# Substitutions in a nanobody designed against an HPF/RaiA family protein

The target was an HPF/RaiA family ribosome-associated protein from Myxococcia.

Target sequence: MMMPVQMTFRHVPLKDETFTLIQDLSGQLGRTWRDITRCHVVVDREQRRRRRRGRYRVRVLMSVPGRRLVADRERDHVGGEEALRATVLDAFDAAARLLADDHDRRIAARGAGRRRQDEASPVRAVPIIPEQAPCAWP

Starting nanobody, numbered sequentially rather than by an antibody scheme: QVQLQESGGGLVQPGGSLRLSCAASGTLVSLNTMGWYRQAPGKERELVASISSSGSVGYAESVEGRFTISRDNVKNTLYLQMNSLKPEDTAMYYCRDATKDSWGQGTQVTVSS

Backbone model:
Amino acid sequence: MMMPVQMTFRHVPLKDETFTLIQDLSGQLGRTWRDITRCHVVVDREQRRRRRRGRYRVRVLMSVPGRRLVADRERDHVGGEEALRATVLDAFDAAARLLADDHDRRIAARGAGRRRQDEASPVRAVPIIPEQAPCAWP
Amino acid sequence: QVQLQESGGGLVQPGGSLRLSCAASGTLVSLNTMGWYRQAPGKERELVASISSSGSVGYAESVEGRFTISRDNVKNTLYLQMNSLKPEDTAMYYCRDATKDSWGQGTQVTVSS
């Protein structure tokens, strides 16, 4: 029902503003595509060899029935927090496009196939997600 | 009126475990974004773990895989399970209700060989 999100911050401090932004965007995503069973967002600041500037990289890893989708976006970190915010927005825009494309492929496949009931209420397990390690991206 | 009361701090050896508790009144931990901050002497206060009303969680790199944030909505209590503790984890730990912008008074965690 509500899609909980795991967030991992590598070389970027965890900040309330970024946490809230990702929660809001993942909430919008989960309301639109109700078959997402797991979402993991990795926020990273990569230091490149011999460069004075690093890059922000945001990956949105999504599990849907039978498939995994990954949106991955990067920006130079020039502009600091604004660049980070923009990279998060880019990654979630890409995630929405991947989900829309995946949905369209499922609609086409169902027109040829047979599943007459979409599972909008799958395993409504209340996962207590262990945070001891990054939750498995299966 | 929001009150947050931390407990569970103490002295522990490296590699050990502690569980911090934050009992809340005047607010519901289930409806708000809650977080654990820590401040070591001479350092800025840092957010180490957050949990949203939907159960989404976020961790600072320094604690990922070792710390687990959780809550018990019946007891209206936020938890931080801290495993594989290191001397670098020594700090005053604070519970915060980020939605109400309310802070607890803190509980000391000391990891010392």

All structures and binding effects described here were computed, and none was measured.

## Round 1: A98T

The A98T variant's predicted grip on the target was tighter than that of the starting design. Position 98 lies in the binder's CDR3, near the target's D16, a helix residue already held by a hydrogen bond from binder Y37 and a salt bridge from binder R96. Threonine adds a hydroxyl and a little bulk, but like alanine it only grazed D16. Elsewhere, binder E61 lost its backbone hydrogen bond to target F9. These contacts did not explain the gain. A98T was carried forward.

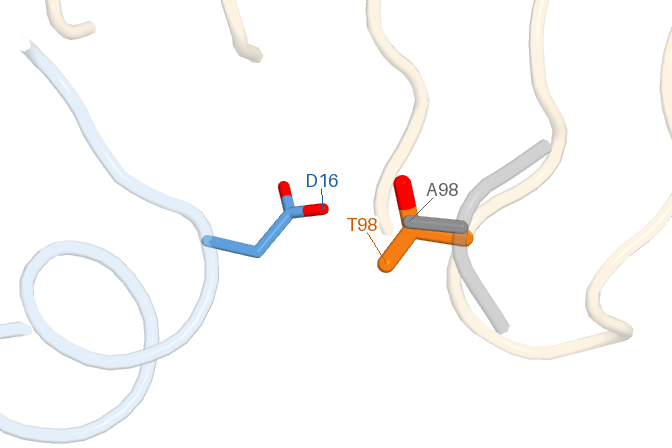
A98T beside target D16, with the old side chain in gray, the new one in orange and the target in blue. Only one of the repeated predictions is pictured each time, with dashes for its possible hydrogen bonds; the text goes by what most predictions agree on, which may be fewer bonds.

## Round 2: S56N

The S56N variant was built from the best design so far and was predicted to be a much weaker binder. In CDR2, S56 had rested against target P4 and V5 while hydrogen bonding to the V5 backbone and to Q23, linking a target strand to a helix. Asparagine kept the V5 contacts but lost P4 and Q23, and binder S52 stopped packing against Q23.

New backbone hydrogen bonds from binder Y59 and E61 to the target's M7–F9 stretch did not compensate. The longer amide probably could not reproduce the bridging geometry of the small hydroxyl, and serine was kept.

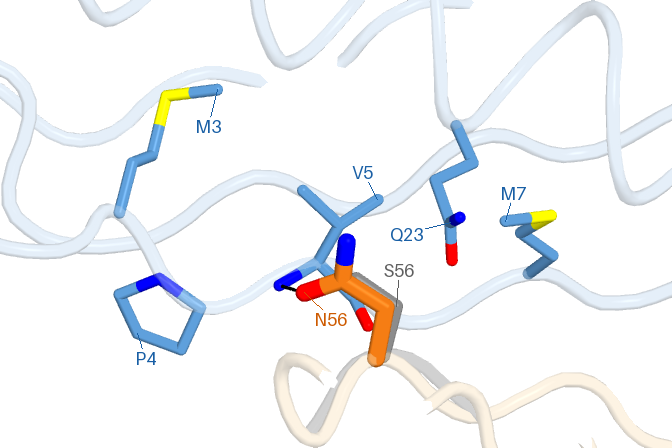
S56N with target M3, P4, V5, M7 and Q23.

## Round 3: T98K

Set against the best design so far, T98K came out about equivalent in predicted binding. Where threonine had only brushed target D16, lysine packed against it and formed a salt bridge. A new ion pair need not give a net gain, because both charges must shed water and the flexible lysine must lose some freedom. D16 also already had a positive partner in binder R96, which may have left little to add. T98 stayed.

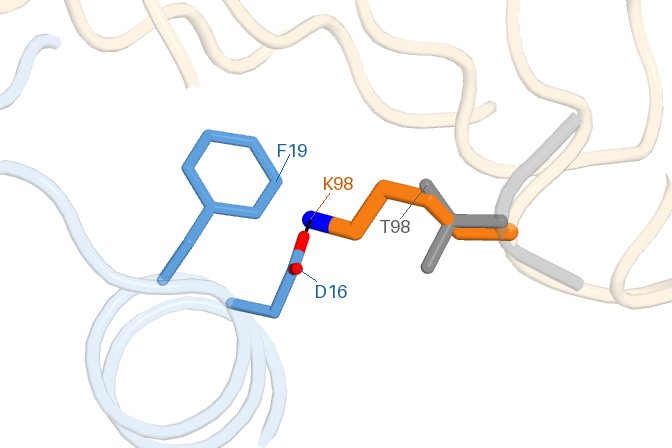
T98K with target D16 and F19.

## Round 4: G55R

With G55R, binding was expected to be comparable to that of the best design so far. This CDR2 position made only glancing contact with target P4, whether it held glycine or arginine. Elsewhere, binder T98 settled against target D16. That so large a side chain changed so little suggested that position 55 had open space beside it. The substitution was not kept.

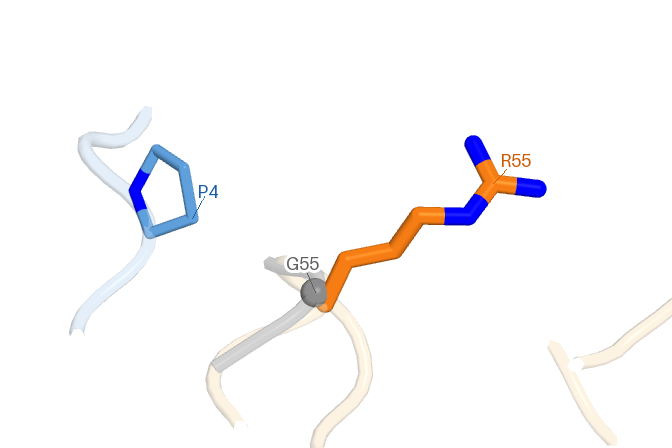
G55R near target P4.

## Round 5: T33P/S56I/G58I

T33P/S56I/G58I yielded a binder predicted to grip the target far less firmly than the best design so far. The complex could not be modelled reliably, so only the old contacts offered clues. In CDR1, T33 had packed against target F19, while G58 in CDR2 had lain at the fringe of target M7, L14 and F19.

Proline restricts the backbone, isoleucine at 56 has no hydroxyl to offer V5 or Q23, and isoleucine at 58 adds bulk where there had been no side chain. Any of these could have contributed, and all were discarded.

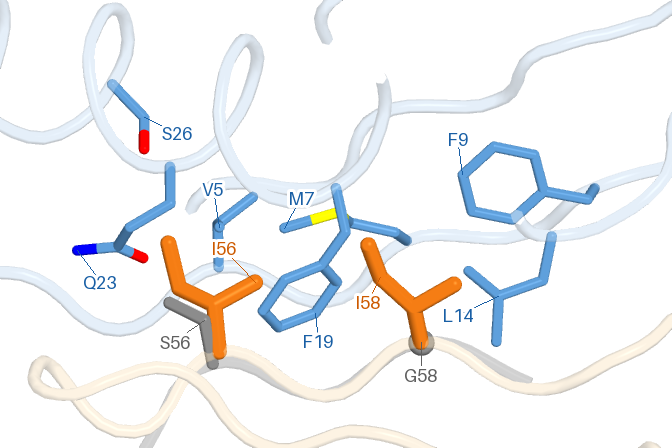
S56I and G58I laid onto the earlier design's pose, with target residues including V5, M7, L14, F19 and Q23.

## Round 6: S52K

The S52K variant's computed hold on the target was far looser than that of the best design so far. S52, in CDR2, had sat against the target helix, packing on F19 and Q23 and hydrogen bonding to Q23. No dependable binding arrangement emerged for the lysine variant. A long, charged side chain probably could not fit where serine had, and there was no acidic partner among serine's contacts. Since this substitution came alone, it marked position 52 as sensitive, and serine was retained.

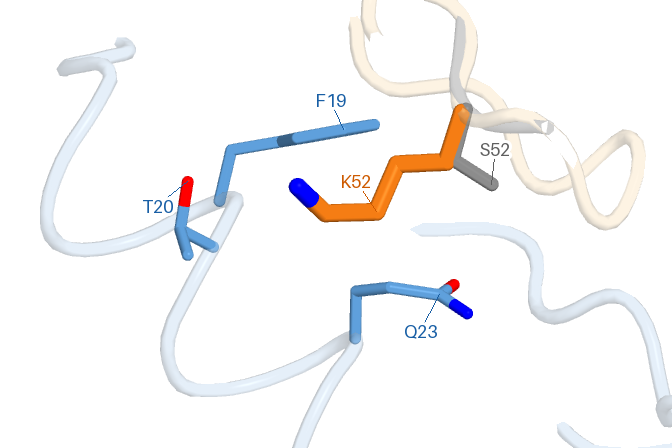
S52K laid onto the earlier design's pose, with target F19, T20 and Q23.

## Round 7: I51V/S56I/G58Y

Built from the best design so far, the I51V/S56I/G58Y variant was predicted to be the weaker binder by a wide margin. Its placement on the target was too uncertain to read new contacts. I51, in CDR2, had hardly reached target F19, and valine is a conservative replacement. The likelier causes were the loss of the S56 hydroxyl and the arrival of an aromatic ring at 58, near target M7, L14 and F19, although the round could not separate them. None was carried forward.

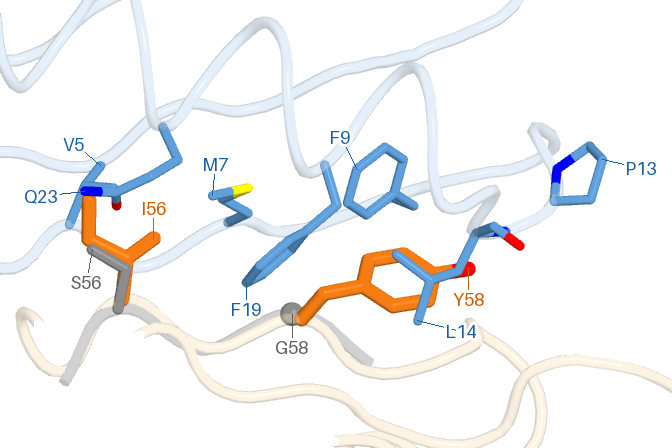
S56I and G58Y laid onto the earlier design's pose, with target residues including V5, M7, L14, F19 and Q23.

## Round 8: I51E/G58N/R96F

For I51E/G58N/R96F, the predicted comparison with the best design so far came out much worse, and the model offered no trustworthy complex. Phenylalanine at 96 in CDR3 could not supply arginine's salt bridge to target D16. Glutamate replaced a hydrophobic residue at 51, near target F19, and asparagine again put a side chain at 58. Every variant that replaced G58 had fared badly, but always with other substitutions present, so a need for glycine remained only a suspicion. The set was dropped.

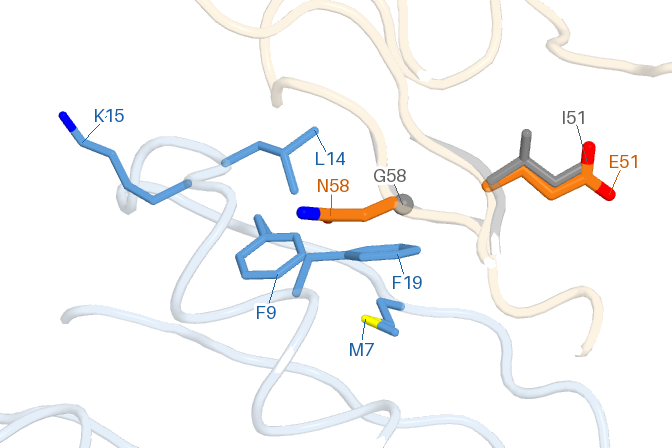
G58N and I51E laid onto the earlier design's pose, with target M7, F9, L14, K15 and F19.

## Round 9: S56M

With S56M in place, binding was predicted to be poorer than for the best design so far, though the loss was less severe than with S56N. Methionine reached across target V5, M7, F19, I22 and Q23, a largely hydrophobic surface. In exchange, it gave up serine's hydrogen bonds to the V5 backbone and Q23, and binder S52 and S54 also lost theirs to Q23. The broader packing may have softened the loss, but it apparently could not replace the polar network. S56 stayed.

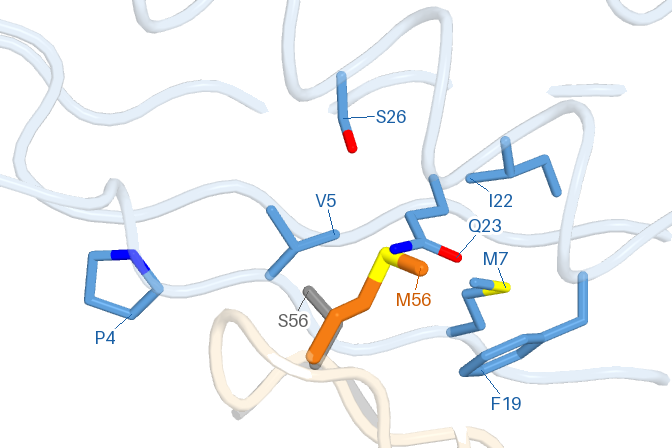
S56M with target residues including V5, M7, F19, I22 and Q23.

## Round 10: S56N/V57T/T98A

S56N/V57T/T98A gave a binder expected to hold the target much less firmly than the best design so far. N56 again kept V5 but lost P4 and Q23. At 57 in CDR2, threonine preserved valine's backbone hydrogen bonds to target V5 and M7. A98 remained at the edge of target D16, while binder Y37 lost its hydrogen bond to D16 and binder L47 lost its packing against K15 and D16.

The extra backbone pairing by Y59 and E61 returned, again without a rescue. S56N alone had caused a large drop, so this round said little about V57T. Nothing was kept.

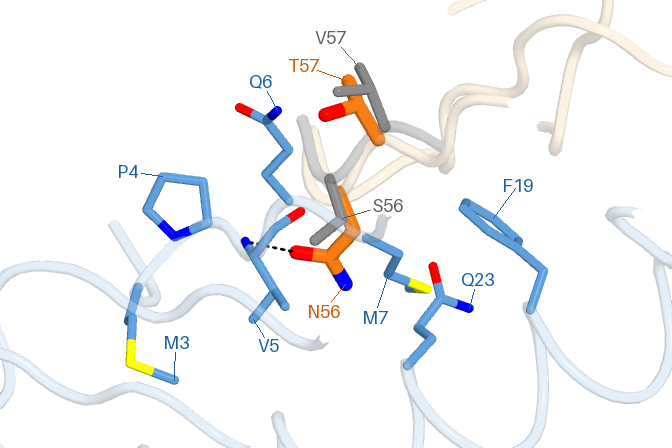
S56N and V57T with target residues including P4, V5, Q6, M7 and Q23.

## Round 11: S54A/G55D/V57T

The S54A/G55D/V57T variant's modelled grip was tighter than that of the best design so far. In CDR2, A54 still packed against target M2 but could not make serine's hydrogen bond to Q23. D55, like glycine, only skimmed target P4. T57 kept the backbone pairing with V5 and M7, as suits a β-branched residue that favors an extended strand. Binder T98 also came to rest against target D16.

The contacts gave no clear reason for the gain, and no single substitution could be credited. The round did suggest that Q23 could spare the bond from position 54 while S52 and S56 still held it. All three substitutions were carried forward.

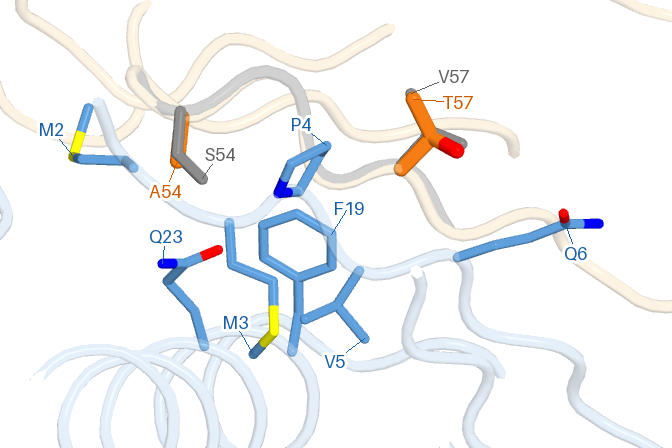
V57T and S54A with target residues including M2, V5, Q6 and Q23.

## Round 12: A54S/T57I/D101N

The A54S/T57I/D101N variant, made from the best design so far, was predicted to bind neither more strongly nor more weakly. S54 packed against target M2 as alanine had, without regaining the hydrogen bond to Q23. I57 kept the pairing with target V5 and M7, which uses backbone atoms and had now persisted with valine, threonine and isoleucine. Position 101, in CDR3, had no lasting target contact as either aspartate or asparagine. These substitutions were not adopted.

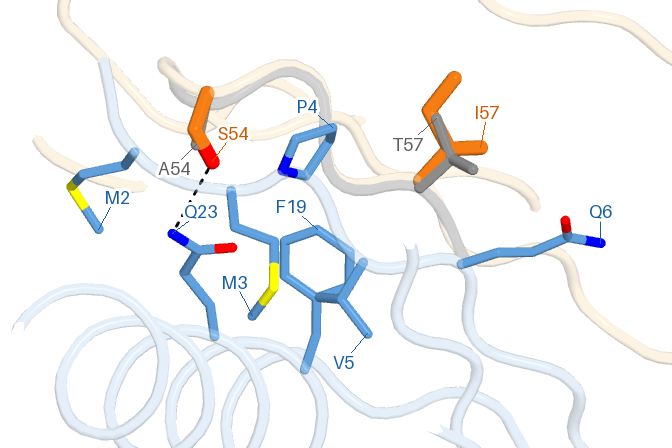
T57I and A54S with target residues including M2, V5, Q6 and Q23.

## Round 13: S53N/D55Y/S56R

Compared with the best design so far, S53N/D55Y/S56R was far worse in predicted binding, and its position on the target could not be established. In CDR2, S53 and D55 had only brushed target M2 and P4, respectively, whereas S56 had linked V5 to Q23. Position 55 had earlier accepted arginine, and every replacement of S56 had accompanied a loss. S56R was therefore the leading suspect, though it was not tested alone. The set was discarded.

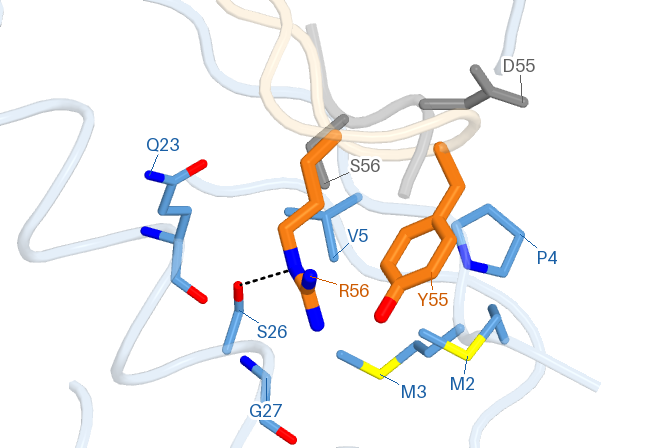
S56R and D55Y laid onto the earlier design's pose, with target residues including M2, P4, V5 and Q23.

## Round 14: T98D

With T98D, binding was expected to be far poorer than for the best design so far. Threonine had packed against target D16, and aspartate brought a second negative charge close to it. Binder Y37 lost its hydrogen bond to D16, and added backbone bonds from binder Y59 and E61 did not offset the damage. Charge repulsion was the likely cause, consistent with neutral and positive residues being tolerated here. Read alongside T98K, this suggested that a like charge cost much more than an opposite charge earned. T98 was retained.

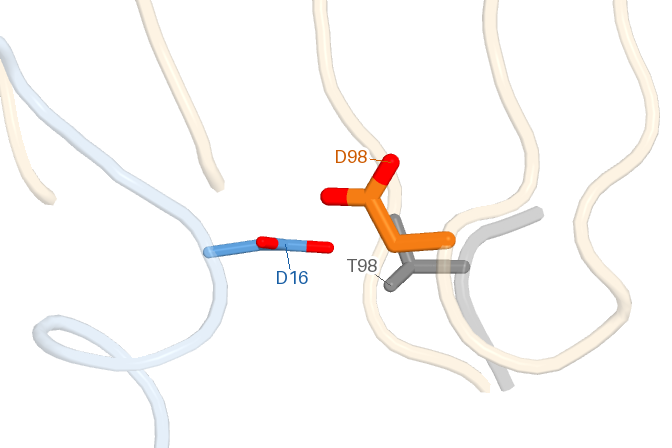
T98D beside target D16.

## Round 15: L31K

L31K yielded a binder predicted to grip the target more firmly than the best design so far. Neither leucine nor lysine at this CDR1 position made persistent contact with the target, so the contacts did not account for the improvement. An indirect effect on loop shape or overall charge was possible but untested. L31K was kept.

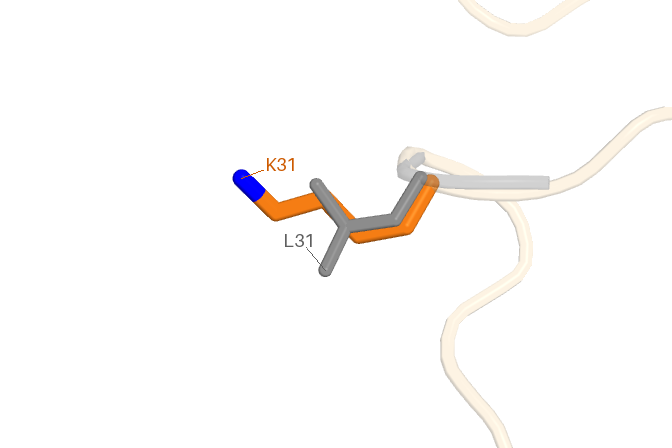
L31K, with no target residue close enough to be drawn.

## The final design and the target's preferences

The best design overall carried L31K/S54A/G55D/V57T/A98T. It was predicted to bind far better than the starting nanobody, and its interface was modelled with confidence.

Final sequence: QVQLQESGGGLVQPGGSLRLSCAASGTLVSKNTMGWYRQAPGKERELVASISSADSTGYAESVEGRFTISRDNVKNTLYLQMNSLKPEDTAMYYCRDTTKDSWGQGTQVTVSS

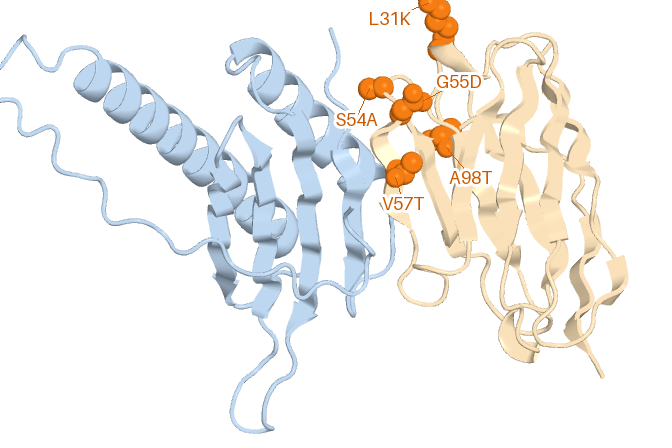
The whole final complex, with the target in pale blue, the binder in pale orange and the side chains that differ from the start as orange spheres.

The predictions favored a binder that held the target's strand and helix together through CDR2. Small hydroxyl side chains suited binder positions 52 and 56, with S52 meeting target F19 and Q23 and S56 bridging V5 and Q23. Each β-branched residue tried at 57 supported backbone pairing with V5 and M7, while positions 54 and 55 were more permissive. Binder T33 and S50 packed against target F19, and framework L47 covered L14, K15 and D16, although none of these was varied alone.

At target D16, the favored arrangement was a hydrogen bond from binder Y37, a salt bridge from R96, and threonine at 98, where lysine did about as well. The predictions argued against an acidic residue at 98, lysine at 52 and larger residues at 56, even ones that added packing. With less certainty, they also favored leaving glycine at 58.